The target was a bacterial protein containing a DUF1330 domain. Its binding site lay on helices, where exposed hydrophobic side chains sat among polar and acidic ones. The starting design, a 93-residue minibinder, met this surface with its first and fourth helices. All structures and binding outcomes here were computed, and none was checked by experiment.

Target sequence: MAAYFICTMTIHDPDNYKNYTALTPETVARFGGKFLTRGDAVMTVEGPEFTERLVILEFPDRETALSWYHDADYQTASAFRRASSQGRMILQEGRDNKVNPDPKI

Starting binder: HHESKAERRRRREFRRRLIRLLAAILIQGGDEALKELLKVAEKEAKEHGSELAKKVIEIVKEFIAEGEPPSKFINKVVKEIVKDRAEEEALNQ

Modelled complex:
């Protein structure tokens, strides 16, 4: 089923980060992905203020999301992100689940 | 009134090569990647009349002449790459 990249980062060089954001939408589209968010303002509803940029991408499945991440054109463009920011990119597969078990609590 | 498949592939491959060279300039700095960028753009402009290549040559010459910061030079070339892709898409709709 659909898979989601959840990306958070702090940007210290906005000009180089903008090179990354200019180059990467084409790569996302080539893999059938879409931006669910793209650094939109985040409201902190509970807990310490969340101040990072947040991007959520949706892909058709986990394998396609990983193929996008490893795409040569994406990886080349990601040099601008790595030079301009610190953060993380995590991948979570969705599921069709009629029961909502918590397997580890 | 639209480009052939071979012309579109060449245009796309040229943009990719530019991006790789810009990333190399960003990471390594150094005159070698900059010289290669100019060489590749000059060949593409001469052999194929690439408008993107002509703009890249102008930007590189301006960078050399005025001593612009590398970040400004890279940003100018990326803007032209994105514009070129948008123009290709408009032409072939």
């Amino acid at each position: 089923m659909a898979a989601y990249f959840i990306c958070t980062m702090t940007i210290h060089d906005p000009d180089n980060y903008k090179n990354y954001t200019a180059l990467t939408p084409e790569t996302v589209a080539r893999f059938g992905g879409k931006f669910l968010t793209r650094g939109d303002a985040v409201m902190t509803v509970e807990g310490p203020e969340f101040t990072e940029r947040l991007v959520i991408l949706e892909f058709p499945d986990r394998e396609t999301a990983l193929s996008w991440y490893h795409d040569a054109d994406y990886q080349t463009a990601s040099a601008f992100r790595r030079a301009s920011s610190q953060g993380r990119m995590i991948l979570q597969e969705g599921r069709d689940n009629k029961v909502n078990p918590d397997p580890k609590i | 009134h639209h480009e052939s498949k071979a012309e579109r592939r060449r245009r796309r491959e040229f943009r990719r090569r530019l991006i790789r060279l810009l990333a190399a300039i960003l990471i390594q700095g150094g005159d070698e990647a900059l010289k290669e960028l100019l060489k590749v753009a000059e060949k593409e402009a001469k052999e194929h009349g690439s408008e993107l290549a002509k703009k890249v040559i102008e930007i590189v010459k301006e960078f050399i002449a005025e001593g612009e910061p590398p970040s400004k030079f890279i940003n100018k070339v990326v803007k032209e790459i994105v514009k070129d892709r948008a123009e290709e898409e408009a032409l072939n709709q």

On the binder's helix 1, Ile19 rested against target Leu23, Arg20 against Thr76, Leu26 against Phe80 and Ala83, and Ile27 against Alanine's small side chain at position 79. On helix 4, Ile74 met target Phe80, Val78 met Asn19 and Leu23, Val82 met Ala22, and Asn75 hydrogen-bonded to Asn19. Binder Arg16 and Arg85 formed salt bridges with target Asp73 and Glu26, respectively. Each candidate was built from, and compared with, the best design so far, called the reference.

In silico, Arg85→Lys left affinity for the target about unchanged. Lysine still lay against target Glu26 but lost arginine's salt bridge, which suggested that this ion pair contributed little. The reference stayed as it was.

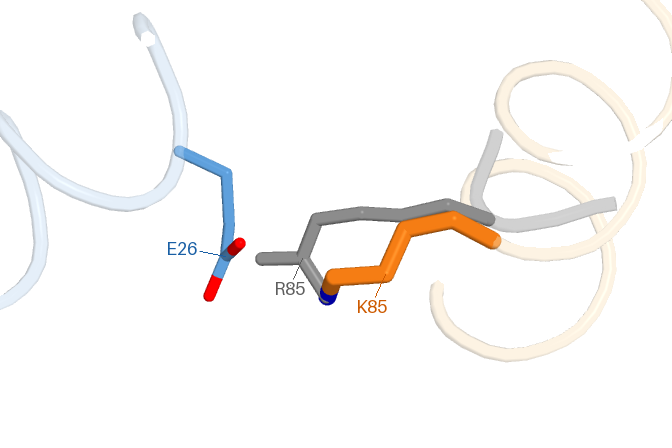
Arg85→Lys beside target Glu26, with the old side chain gray, the new one orange and target residues blue, as in all close-ups. These views use one predicted model apiece and draw its polar contacts as dashes; a bond that most other predictions lack is treated as absent in the text.

For Arg16→Gln, the model indicated improved binding. Arginine had paired with target Asp73, but it also held its positive charge near target Arg30. Neutral glutamine kept touching Asp73, so relief from repulsion probably outweighed the lost salt bridge. This candidate became the reference.

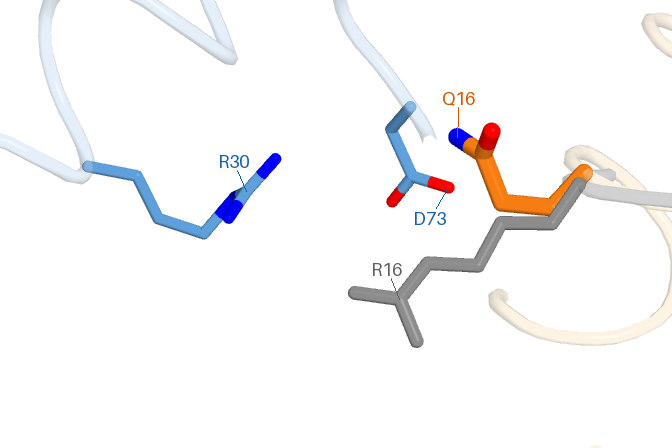
Arg16→Gln with target Arg30 and Asp73.

After Leu26→Lys, predicted affinity was much lower. Lysine reached target Asp13 for a salt bridge and touched Asn16 and Phe80, but gave up Ala83. Binder Ala23 settled against Phe80, while binder Asn75 lost its hydrogen bond to target Asn19. A charged group was apparently a poor substitute for leucine on this hydrophobic patch, and the edit was dropped.

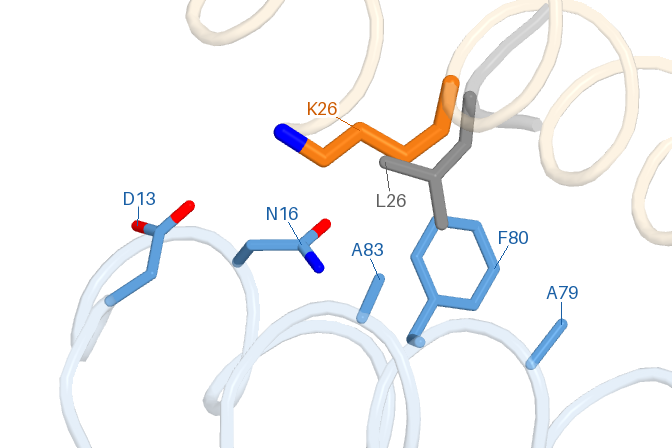
Leu26→Lys among target Asp13, Asn16, Phe80 and Ala83.

In silico, Leu26→Tyr + Arg85→Phe lowered affinity. Tyrosine retained target Phe80 and Ala83, reached Asn16 and hydrogen-bonded to Asp13, while phenylalanine lay against Glu26 as arginine had. Binder Ile19 and Ala23 also gained packing, on target Thr76 and Phe80. These contacts did not explain the decline, and neither edit could be singled out. Both were discarded.

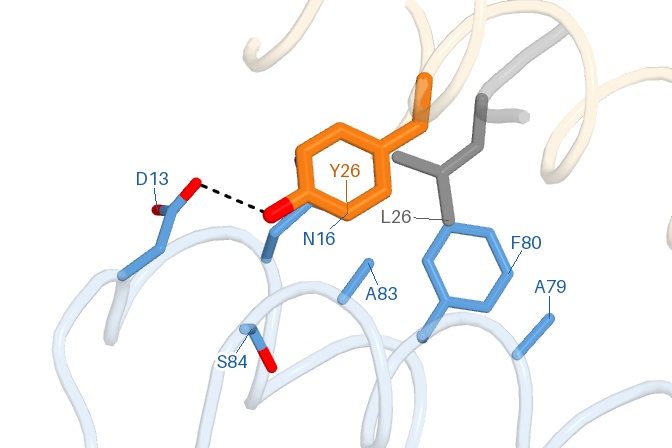
Leu26→Tyr near target Asp13, Asn16, Phe80 and Ala83.

The model's verdict on Ala23→Arg + Val78→Glu was severely impaired binding. The binder could no longer be placed reliably on the target. Ala23 had grazed target Thr76, Ala79 and Phe80, and Val78 had covered Asn19 and Leu23. Both edits put charges on largely nonpolar surface, where shedding water is costly, so either could have been responsible. Neither was kept.

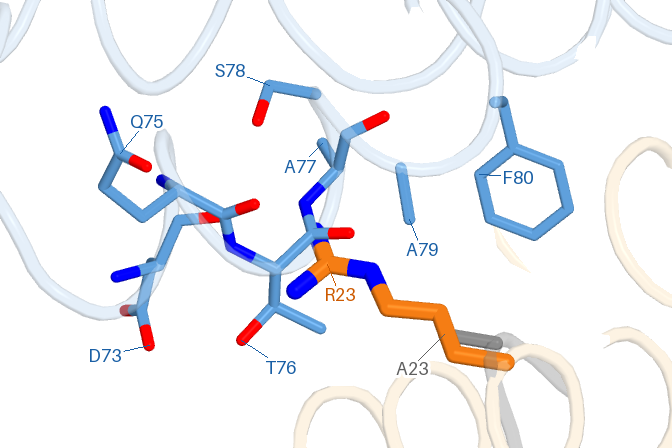
Ala23→Arg, overlaid on the reference pose, near target Thr76, Ala79 and Phe80.

After Leu22→Lys + Ala23→Asn, predicted affinity fell sharply. No dependable binding arrangement emerged. Both original residues had lightly touched target Phe80, and polar replacements may have been ill suited to the surroundings of its ring. The reference stood.

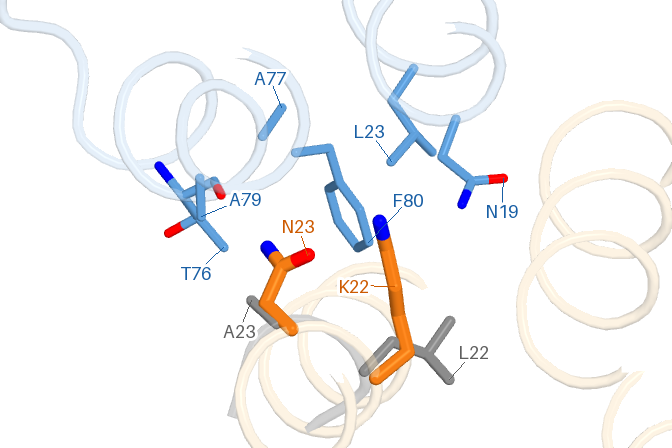
Leu22→Lys + Ala23→Asn, overlaid on the reference pose, near target Leu23, Thr76, Ala79 and Phe80.

In silico, Gln16→Glu + Ala23→Glu + Ile27→Leu greatly reduced affinity. The binder's position became uncertain. Glu16 would have brought a negative charge toward target Asp73, Glu23 would have crowded the patch around Phe80, and Leu27 changed the shape facing Ala79. Their effects could not be separated, and all were set aside.

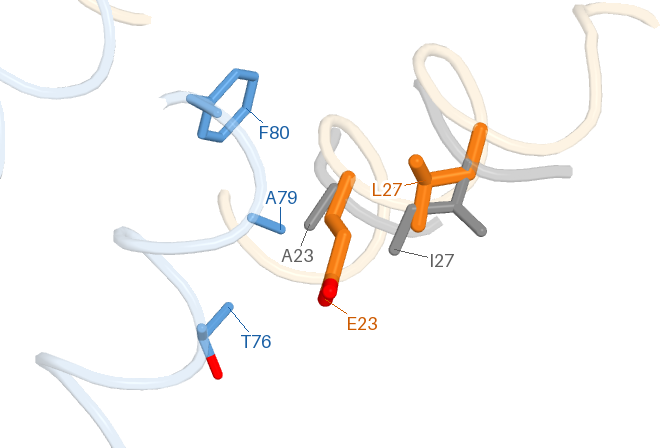
Ala23→Glu + Ile27→Leu with target Thr76, Ala79 and Phe80.

For Ala23→Gln + Leu26→Lys + Val82→Ala, the model gave much weaker binding. It found no convincing complex. Lys26 had already been harmful alone, Gln23 added polar bulk by target Phe80, and Ala82 shortened the side chain facing target Ala22. The candidate said little about the latter two edits individually and was not retained.

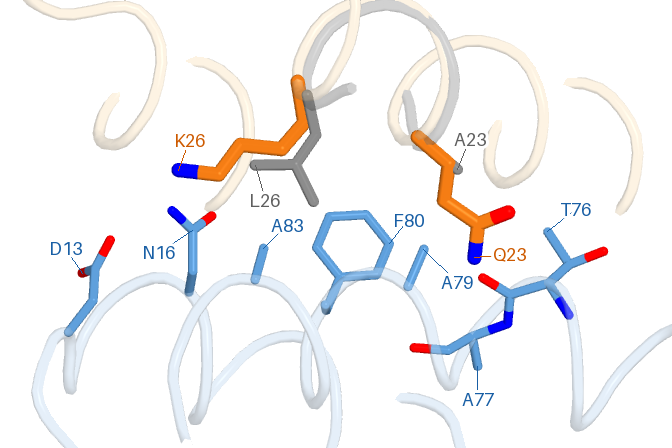
Ala23→Gln + Leu26→Lys, overlaid on the reference pose, near target Asn16, Thr76, Phe80 and Ala83.

After Ser71→Gln + Arg85→Trp, predicted affinity was higher. Serine had made no lasting contact, whereas the longer glutamine lay against target Asp15 and hydrogen-bonded to Asn16. Tryptophan offered a broad ring to target Glu26, which arginine had also touched. Binder Arg12 now formed a salt bridge with Glu26, though it pressed against the like-charged target Arg30. Extending the interface at both ends of helix 4 plausibly helped, but neither edit was tested alone. Both entered the reference.

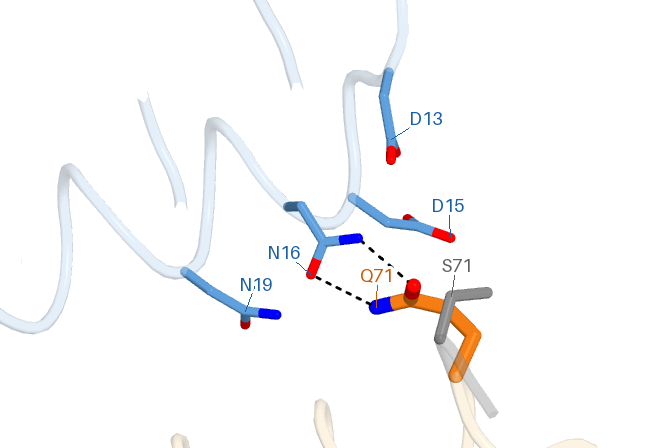
Ser71→Gln with target Asp13, Asp15, Asn16 and Asn19.

In silico, Arg12→Tyr + Ile19→Tyr cut affinity drastically. The modelled complex was no longer trustworthy. Tyr12 removed salt bridges to target Glu26 and Asp73, and Tyr19 put a large, hydroxyl-tipped ring where isoleucine had fitted against target Leu23. Crowding was a possible cause, though the pair left this unresolved. The reference was unchanged.

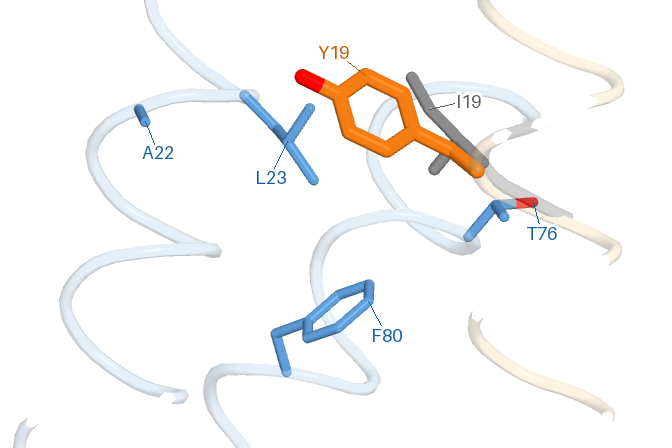
Ile19→Tyr, overlaid on the reference pose, near target Ala22, Leu23, Thr76 and Phe80.

The model reported heavily impaired binding for Asn75→Tyr + Ile81→Phe. Again it could not settle on a placement. Tyrosine removed the amide that had hydrogen-bonded to target Asn19, and phenylalanine enlarged a residue that had only brushed target Leu23. The rings may have been too bulky for this face of helix 4, and both were rejected.

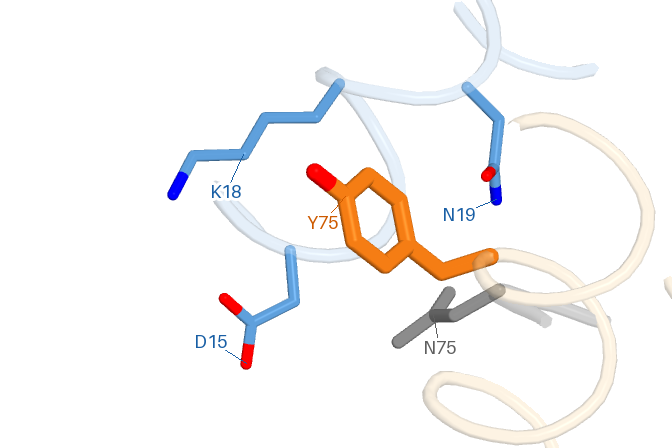
Asn75→Tyr beside target Asp15, Lys18 and Asn19.

After Arg12→Ala + Val82→Ala + Glu88→Ala, predicted affinity rose. Ala12 scarcely reached target Glu26, surrendering arginine's salt bridges but also its repulsion with target Arg30. Binder Arg15 took over the pairing with Glu26. Ala82 still met target Ala22, and binder Ile81 now sat firmly on Leu23, although binder Leu26 lost a contact with Asn16. Position 88 had no persistent target contact before or after. Less repulsion and a closer fit were reasonable explanations, without credit going to any one edit. All three were carried forward.

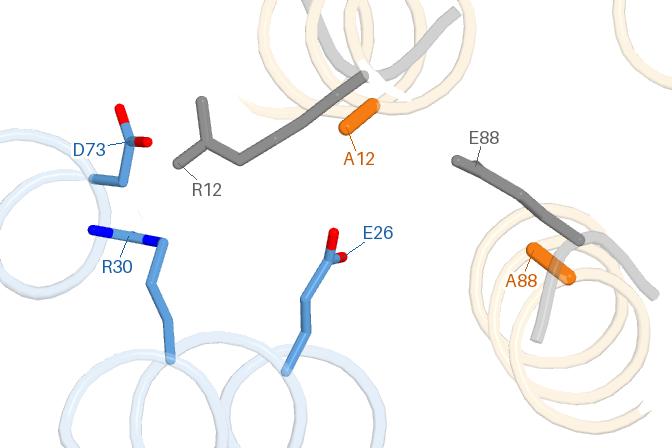
Arg12→Ala + Glu88→Ala with target Glu26, Arg30 and Asp73.

In silico, Ala23→Leu lowered affinity steeply. This edit alone was enough to leave the binder without a credible pose. Leucine is nonpolar, so polarity could not be the whole problem at this position. More likely, the gap facing target Thr76, Ala79 and Phe80 had room only for a small residue, which also fitted the results with arginine, asparagine, glutamate and glutamine. Alanine stayed.

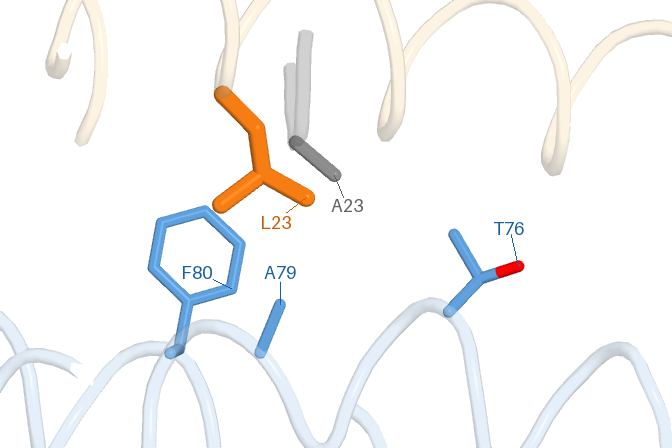
Ala23→Leu facing target Thr76, Ala79 and Phe80.

For Arg8→Met + Ala53→Gly, the model showed essentially unaltered binding. Neither position, on helices 1 and 3 respectively, engaged the target consistently in either form. The edits were not adopted.

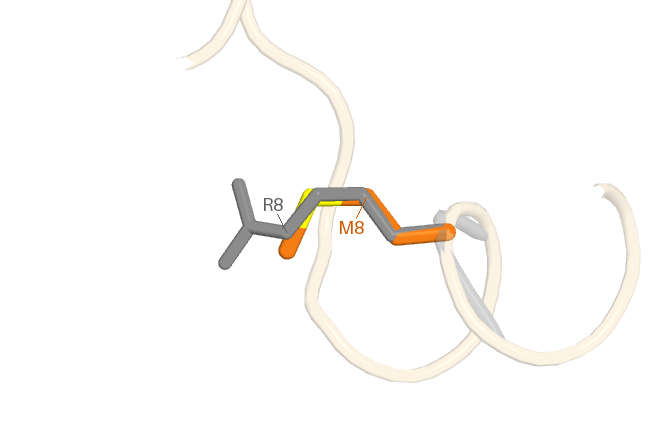
Arg8→Met, with no target residue near enough to draw.

After Ile19→Leu + Ile27→Leu + Val78→Ala, predicted affinity was far lower. Leu19 kept target Leu23 and added Thr76, Leu27 sat more firmly on Ala79, and binder Leu22 gained Phe80. Ala78, however, touched only target Asn19 and no longer covered Leu23. That gap may have outweighed the gains, although the leucines could also have contributed. The reference was retained.

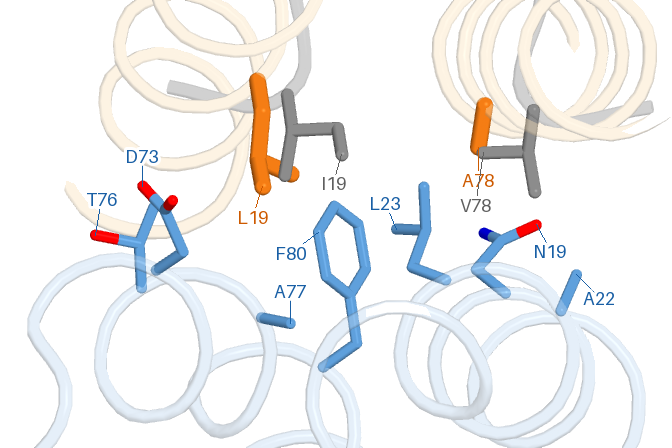
Ile19→Leu + Val78→Ala around target Asn19, Leu23, Thr76 and Phe80.

In silico, Arg17→Ala + Lys46→Arg made no appreciable difference to affinity. Old and new side chains alike, on helices 1 and 2, lacked stable contact with the target, so there was little to gain or lose. The reference remained in place.

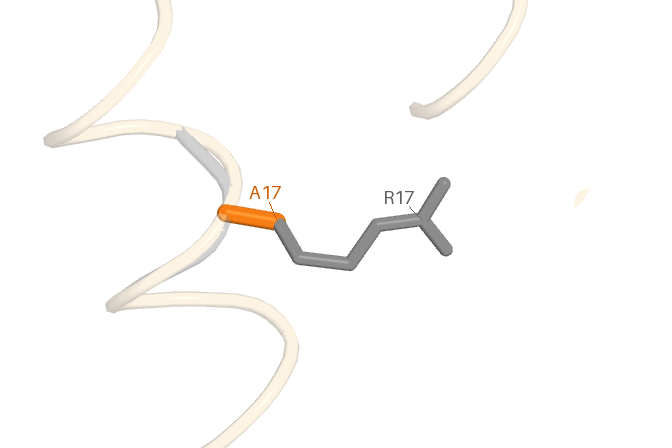
Arg17→Ala, with no target residue close enough to show.

The best design overall carried Arg12→Ala + Arg16→Gln + Ser71→Gln + Val82→Ala + Arg85→Trp + Glu88→Ala. It was predicted to bind far better than the starting design, through a confidently modelled interface.

Final binder: HHESKAERRRRAEFRQRLIRLLAAILIQGGDEALKELLKVAEKEAKEHGSELAKKVIEIVKEFIAEGEPPQKFINKVVKEIAKDWAEAEALNQ

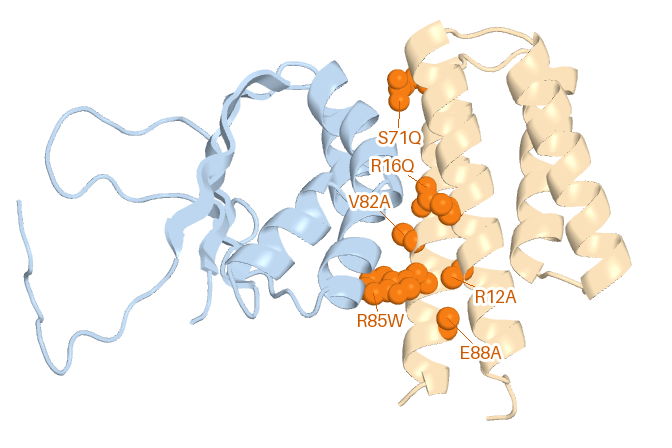
The final complex, with the target pale blue, the binder pale orange and side chains that differ from the start as orange spheres.

The predictions favored a close-fitting hydrophobic center, with binder Ile19, Val78 and Ile81 on target Leu23, and binder Leu26 and Ile74 on target Phe80. Small residues suited binder position 23, where even leucine was disruptive, and were accommodated at position 82, opposite target Ala22. Around that center, the preferred design used neutral amides: Gln71 and Asn75 hydrogen-bonded to target Asn16 and Asn19, and Gln16 lay against Asp73. Binder Arg20 rested on target Thr76, Trp85 covered Pro25 and Glu26, and Arg15 supplied a salt bridge to Glu26.

The predictions argued against enlarging position 23, placing lysine at 26, or holding positive charge near target Arg30, even in exchange for a salt bridge. More tentatively, since those edits came in combinations, they disfavored aromatic rings at 19, 26, 75 and 81, and a charged or smaller residue at 78.